Side-chain replacements in a minibinder against a Pyrobaculum PIN domain

The target was a PIN domain-containing protein from Pyrobaculum, possibly a single domain of it. Its site consisted of a valine-rich strand near the amino terminus and the surrounding helices and loops.

Target sequence: MRVVVDASVVVKWAVPEPYSQEARKLRNDHLLGRVKAVAPPCLWLEVASALRKYVIRGVLPNDKALTAAELLYQTEVEIEEVDPRQVLATAVNQS

Starting binder, 63 residues: MRTSFAQILIHIALAVRIHRRSPDVKAVLGPFDRDSRRPFVVEFDRSGRIRLSRPLREALRRA

Structure prediction before any mutation:
Amino acid sequence: MRVVVDASVVVKWAVPEPYSQEARKLRNDHLLGRVKAVAPPCLWLEVASALRKYVIRGVLPNDKALTAAELLYQTEVEIEEVDPRQVLATAVNQS
Amino acid sequence: MRTSFAQILIHIALAVRIHRRSPDVKAVLGPFDRDSRRPFVVEFDRSGRIRLSRPLREALRRA
Repeated sequence: MRVVVDASVVVKWAVPEPYSQEARKLRNDHLLGRVKAVAPPCLWLEVASALRKYVIRGVLPNDKALTAAELLYQTEVEIEEVDPRQVLATAVNQS
Repeated sequence: MRTSFAQILIHIALAVRIHRRSPDVKAVLGPFDRDSRRPFVVEFDRSGRIRLSRPLREALRRA
């Protein structure tokens, strides 16, 4: 099973705050090979942005944010592009 | 972190793209915060019809 995830889901895999049970289960299922997490190419830039916000807010030290980023990269979320025409079609169909 | 409308659409489009070659796919998107305990979910029924969770439908209507 493939599961498409965004940066807000992935960041919760490494940030030391209460995780929702669904995000924790998904992390474990991915690490155990039960599912394959997939995301668009912007994932890692968005993760970096989210971790930077935690540092600015004083929630997470800078060294811990850098460690979290490395750990998240090592989870090997599969990166897959989506055609911009398909994004437009999605916007029309969901509007 | 707040997911933008454009990011929601990109992730839905990716789930649709994957579904066309493999029916065993869903999407799980933020938010996962203390106030919202329900992620945005995209699933597909047996006929291949897209199903959006209620919070996701509401988010798309506000965008």

All structures and outcomes here were computed rather than measured, so every statement about binding is a prediction from a modeled interface.

Initially, binder Lys26 and Val28 paired their backbones with the target strand at Arg2 and Val4, while the binder's first helix laid Ile10, His11 and Leu14 around target Pro40. Each mutant was made from, and compared with, the working design, meaning the best so far.

The first mutant combined I10L, H11F, R20Q and D24F and was predicted to impair binding severely. Binder Ile10 had rested against target Pro40 and Val87, while binder His11 and Asp24 had hydrogen-bonded to the target backbone. Phenylalanine side chains cannot make such bonds, but no reliable complex emerged to show which replacement mattered.

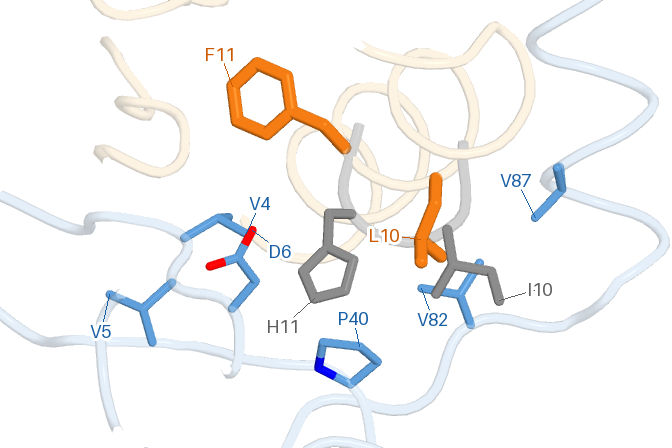
H11F and I10L near target Val5, Pro40 and Val87, with old side chains gray, new ones orange and target residues blue. Here and below, any dashes link polar atoms that lie close in one sampled model; some don't hold up in repeat predictions, and the text doesn't count them.

L9E with L52N gave a predicted loss. In the binder's first helix, Leu9 had lain against target Thr90 and Ala91, whereas glutamate only grazed Val87 and Ala91. Charge may have suited this largely nonpolar patch poorly, although binder position 52 also lost its faint contact with target Gln94.

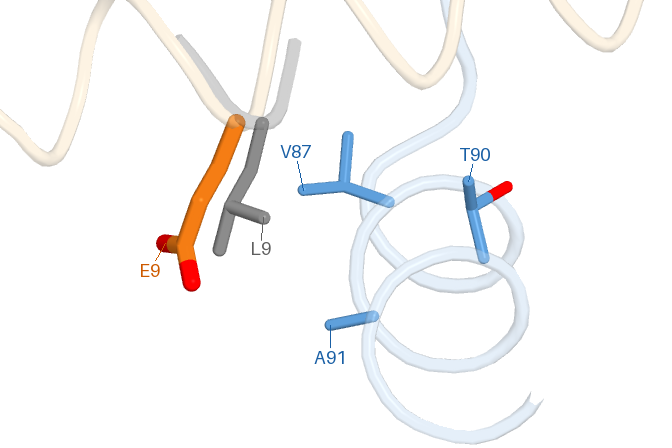
L9E beside target Val87, Thr90 and Ala91.

Together, H11N, A15E, L29Y and L52G were expected to reduce affinity sharply. Binder His11, Ala15 and Leu29 had all faced the target stretch from Val4 to Asp6. The mutant could not be placed with confidence, so crowding by tyrosine or burial of glutamate remained conjecture.

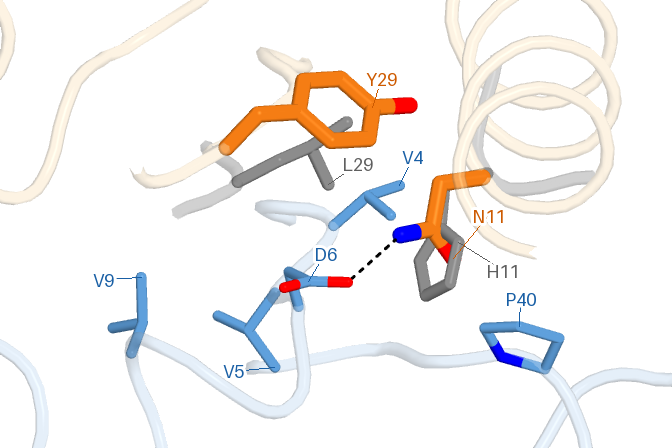
H11N and L29Y around target Val4, Val5, Asp6 and Pro40.

The pair I18D and L29K brought a large predicted loss. Binder Ile18 had leaned from the helix onto target Arg2 and Val38, and binder Leu29 from the strand onto target Val5 and Asp6. Placing charges beside valines was plausibly costly, though no dependable model confirmed it.

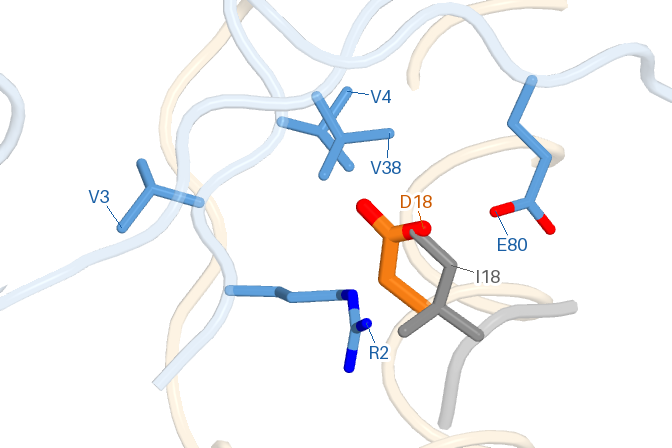
I18D laid onto the earlier design's pose, near target Arg2, Val4 and Val38.

D24E and L29V were expected to hurt binding badly. Unlike Asp24, the binder's new loop glutamate made no hydrogen bonds to the backbone of target Met1 and Arg2. The shorter binder Val29 left target Val5 and Asp6 and merely brushed Val4 and Val9, suggesting that both ends of the paired strand had loosened.

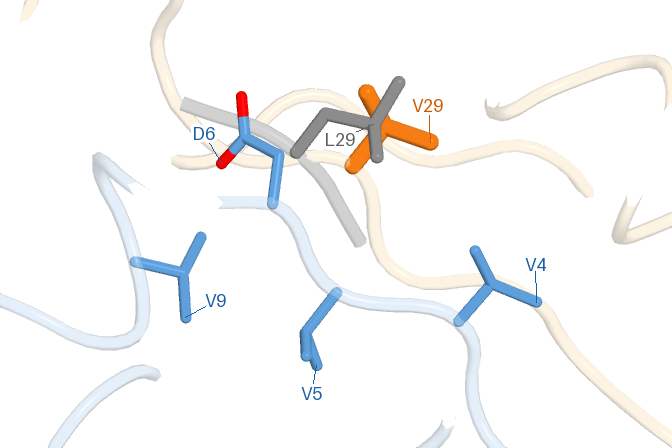
L29V with target Val4, Val5, Asp6 and Val9.

A mutant carrying I10R, R20E, K26M and L52S was predicted to impair binding greatly. It yielded no trustworthy complex. Arginine was probably a poor substitute for binder Ile10 against nonpolar target Pro40 and Val87, but its effect could not be separated from the others.

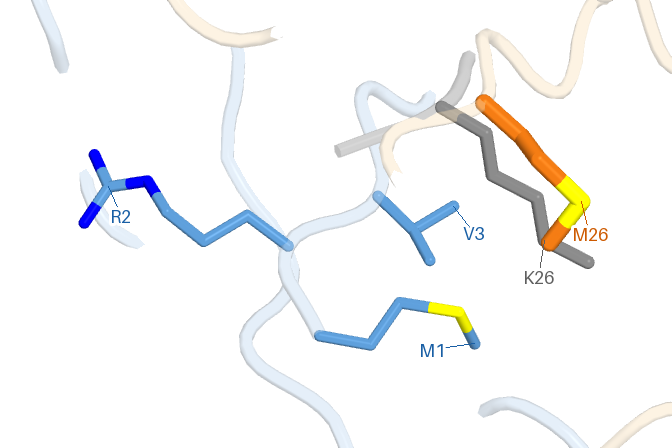
K26M beside target Met1, Arg2 and Val3.

For A15I with D24Q, the predicted loss was large. Binder Ala15 had sat just within reach of target Val4, perhaps leaving little room for isoleucine, and glutamine may have disturbed the hydrogen bonds of binder Asp24. The binder's placement was too uncertain to check either idea.

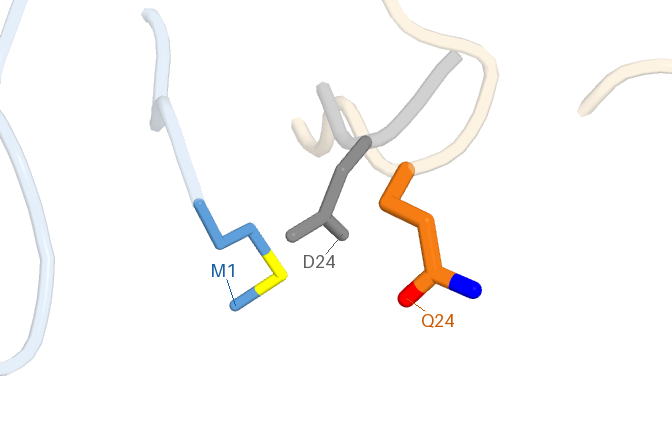
D24Q next to target Met1.

Combining A15L, D33P, I50V and L60F was expected to reduce affinity substantially. Binder Leu15 and Val50 made fuller contact with target Val4 and Gln94, respectively, while binder Pro33 and Phe60 made no lasting contact. However, binder Asp24 lost its backbone pairing with target Arg2, and binder Lys26 left target Val3. Fraying of the strand may have outweighed the added packing.

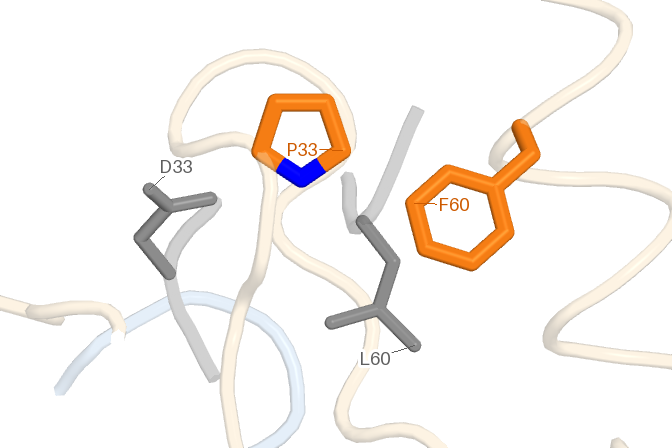
L60F and D33P, with the old binder laid onto the new pose and no target residue near enough to draw.

L9W with P39Y left predicted binding about the same. Binder Trp9 kept target Thr90 and Ala91 and added Gln94, while binder Tyr39 reached from its loop to target Val9, Lys12 and the backbone of Tyr19. Binder His11 lost its hydrogen bond to target Val5, possibly offsetting these additions. The starting sequence remained the working design.

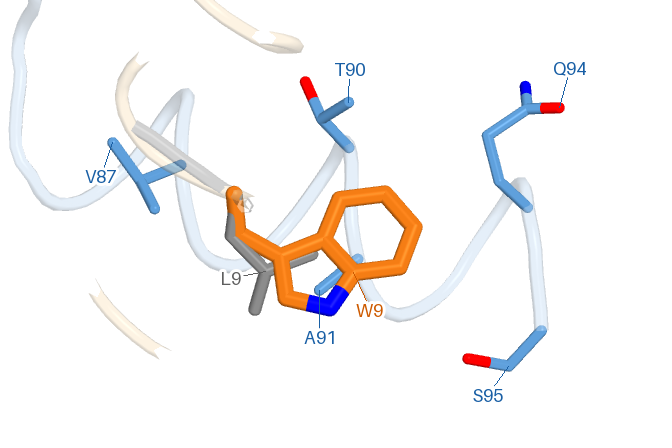
L9W near target Thr90, Ala91 and Gln94.

K26W and F32M were predicted to impair binding heavily. Binder Trp26 preserved the strand's backbone pairing but no longer met target Val3, and binder Met32 lacked the contact that phenylalanine had made with target Lys12. Either lost contact could have contributed.

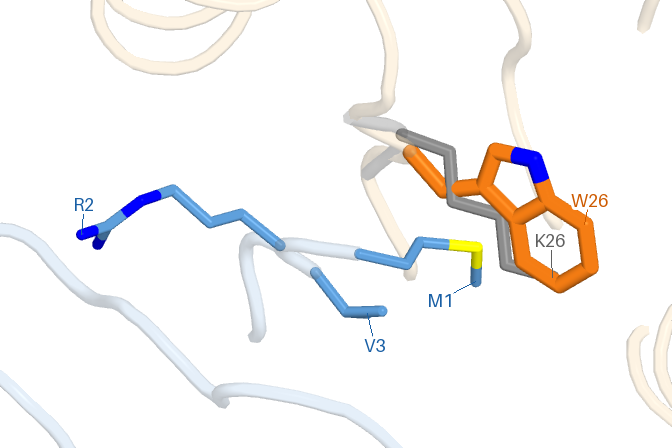
K26W alongside target Met1, Arg2 and Val3.

The set T3I, K26M, R37E and R38E was predicted to improve binding. Binder Ile3 exchanged a hydrogen bond to target Asp6 for packing, and binder Met26 kept the strand contacts while offering target Met1 and Val3 an uncharged neighbor. Both loop glutamates settled against target Tyr19, whereas the arginines had scarcely engaged the target. Binder Val28 also gained target Val9 and Leu26. No replacement could be credited alone, and all four entered the working design.

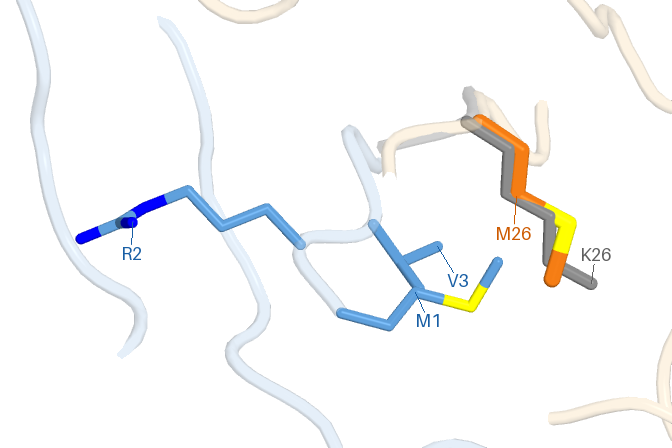
K26M with target Met1, Arg2 and Val3.

R2M, A13Y, E38D and R62L produced a large predicted loss. Binder Tyr13 spread from the helix onto target Val82 and Gln86, and binder positions 2 and 62 had little contact before or after. The shorter Asp38 lost target Tyr19, and neighboring binder Pro39 lost target Lys12 and Tyr19, so release of this loop was a plausible cause.

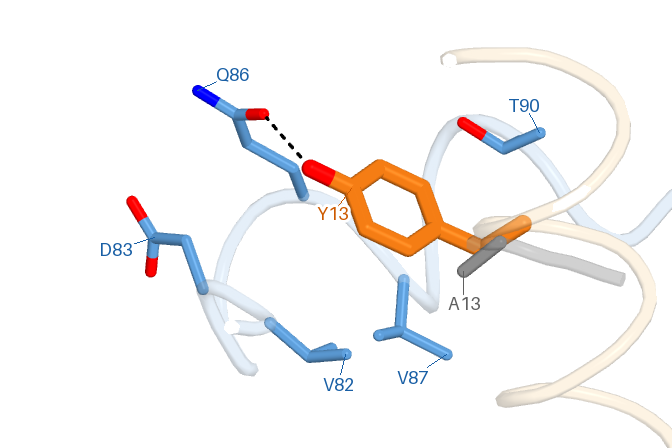
A13Y among target Val82, Gln86, Val87 and Thr90.

With E37D and E38Y, the expected reduction in affinity was steep. Binder Asp37 still met target Tyr19, but binder Tyr38 did not, and binder Val28 withdrew from target Val9 and Leu26. Glutamate thus appeared to fit position 38 better than aspartate or tyrosine, although that position was never varied alone.

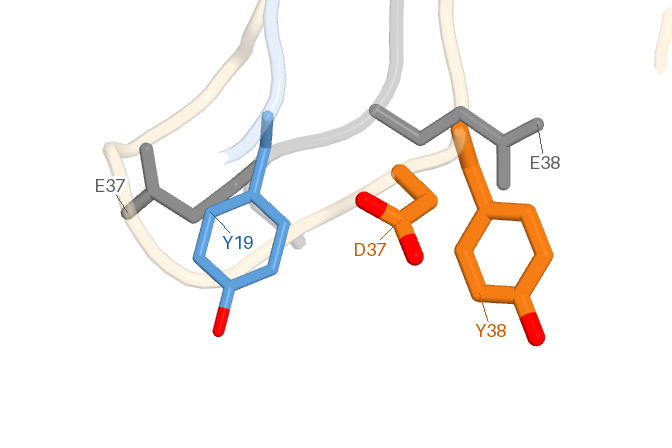
E37D and E38Y near target Tyr19, with the old binder laid onto the new pose.

L14I plus P39G was expected to hurt binding. Isoleucine, which branches nearer the backbone, kept most contacts of binder Leu14 but missed target Ala39. Binder Gly39 gave up proline's contacts with target Lys12 and Tyr19 and may also have made the loop more mobile.

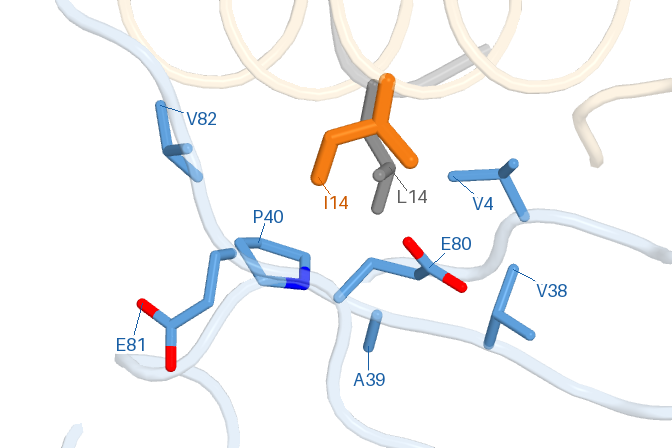
L14I amid target Val4, Ala39, Pro40, Glu80 and Val82.

M1E and R21H led to a predicted loss. Binder Glu1 formed a salt bridge with target Lys53 but abandoned methionine's contacts with target Ala7, Ser8 and Ala50. Binder His21 avoided arginine's like-charge approach to target Arg2 but forfeited its salt bridge with target Glu80. The new ion pair apparently did not compensate.

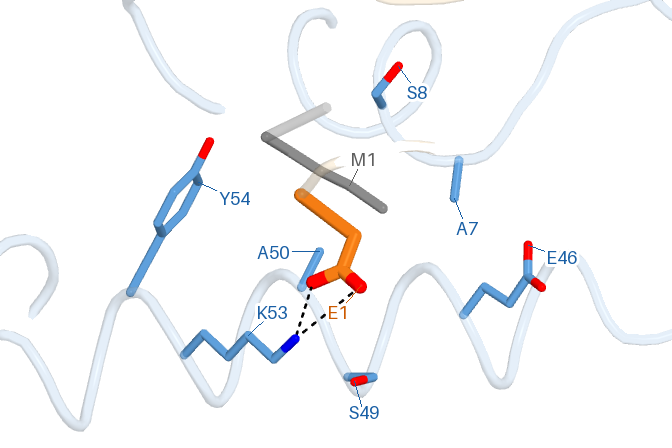
M1E near target Ala7, Ser8, Ala50 and Lys53.

S22D with D24P was expected to enhance affinity. Binder Ser22 had lacked a stable partner, whereas aspartate formed a salt bridge with target Arg2. Binder Pro24 stayed against target Met1 without the former hydrogen bonds, which were therefore dispensable in this setting. The charge pair, a stiffer loop or both may have been responsible, and both replacements were kept.

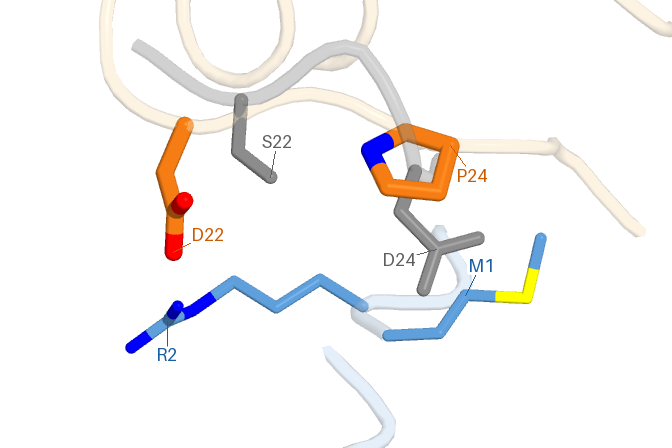
D24P and S22D beside target Met1 and Arg2.

The best design overall carried T3I, S22D, D24P, K26M, R37E and R38E. Its interface was modeled with confidence, and it was predicted to bind far better than the start.

Final sequence: MRISFAQILIHIALAVRIHRRDPPVMAVLGPFDRDSEEPFVVEFDRSGRIRLSRPLREALRRA

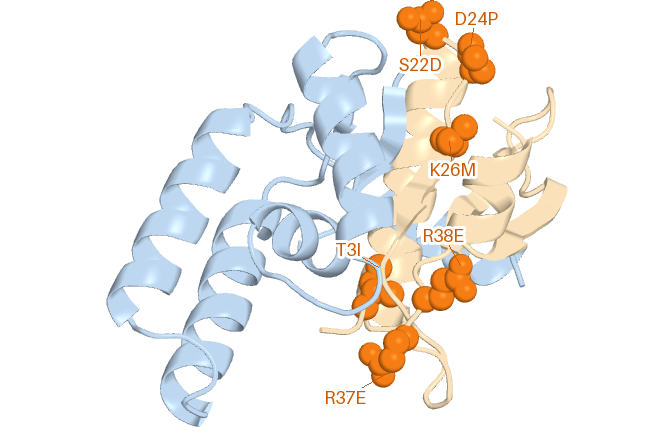
The whole final complex, with the target pale blue, the binder pale orange and side chains differing from the start as orange spheres.

For this target, the predictions favored a binder strand paired with target Arg2 and Val4, bearing nonpolar side chains such as the binder's Met26, Val28 and Leu29. Beside it they favored a helix with hydrophobic residues at binder positions 9, 10, 14 and 18, and His11 bonding to the target backbone. In the binder's loops, the preferred combination was Met1, Asp22 facing target Arg2, Pro24, and Glu37, Glu38 and Pro39 around target Tyr19.

The predictions disfavored charges at the hydrophobic positions, larger residues at binder position 15, and replacements that loosened the strand or the loop beside target Tyr19, even when they added contacts elsewhere. Because every mutant carried several replacements, these preferences applied more securely to combinations than to single residues.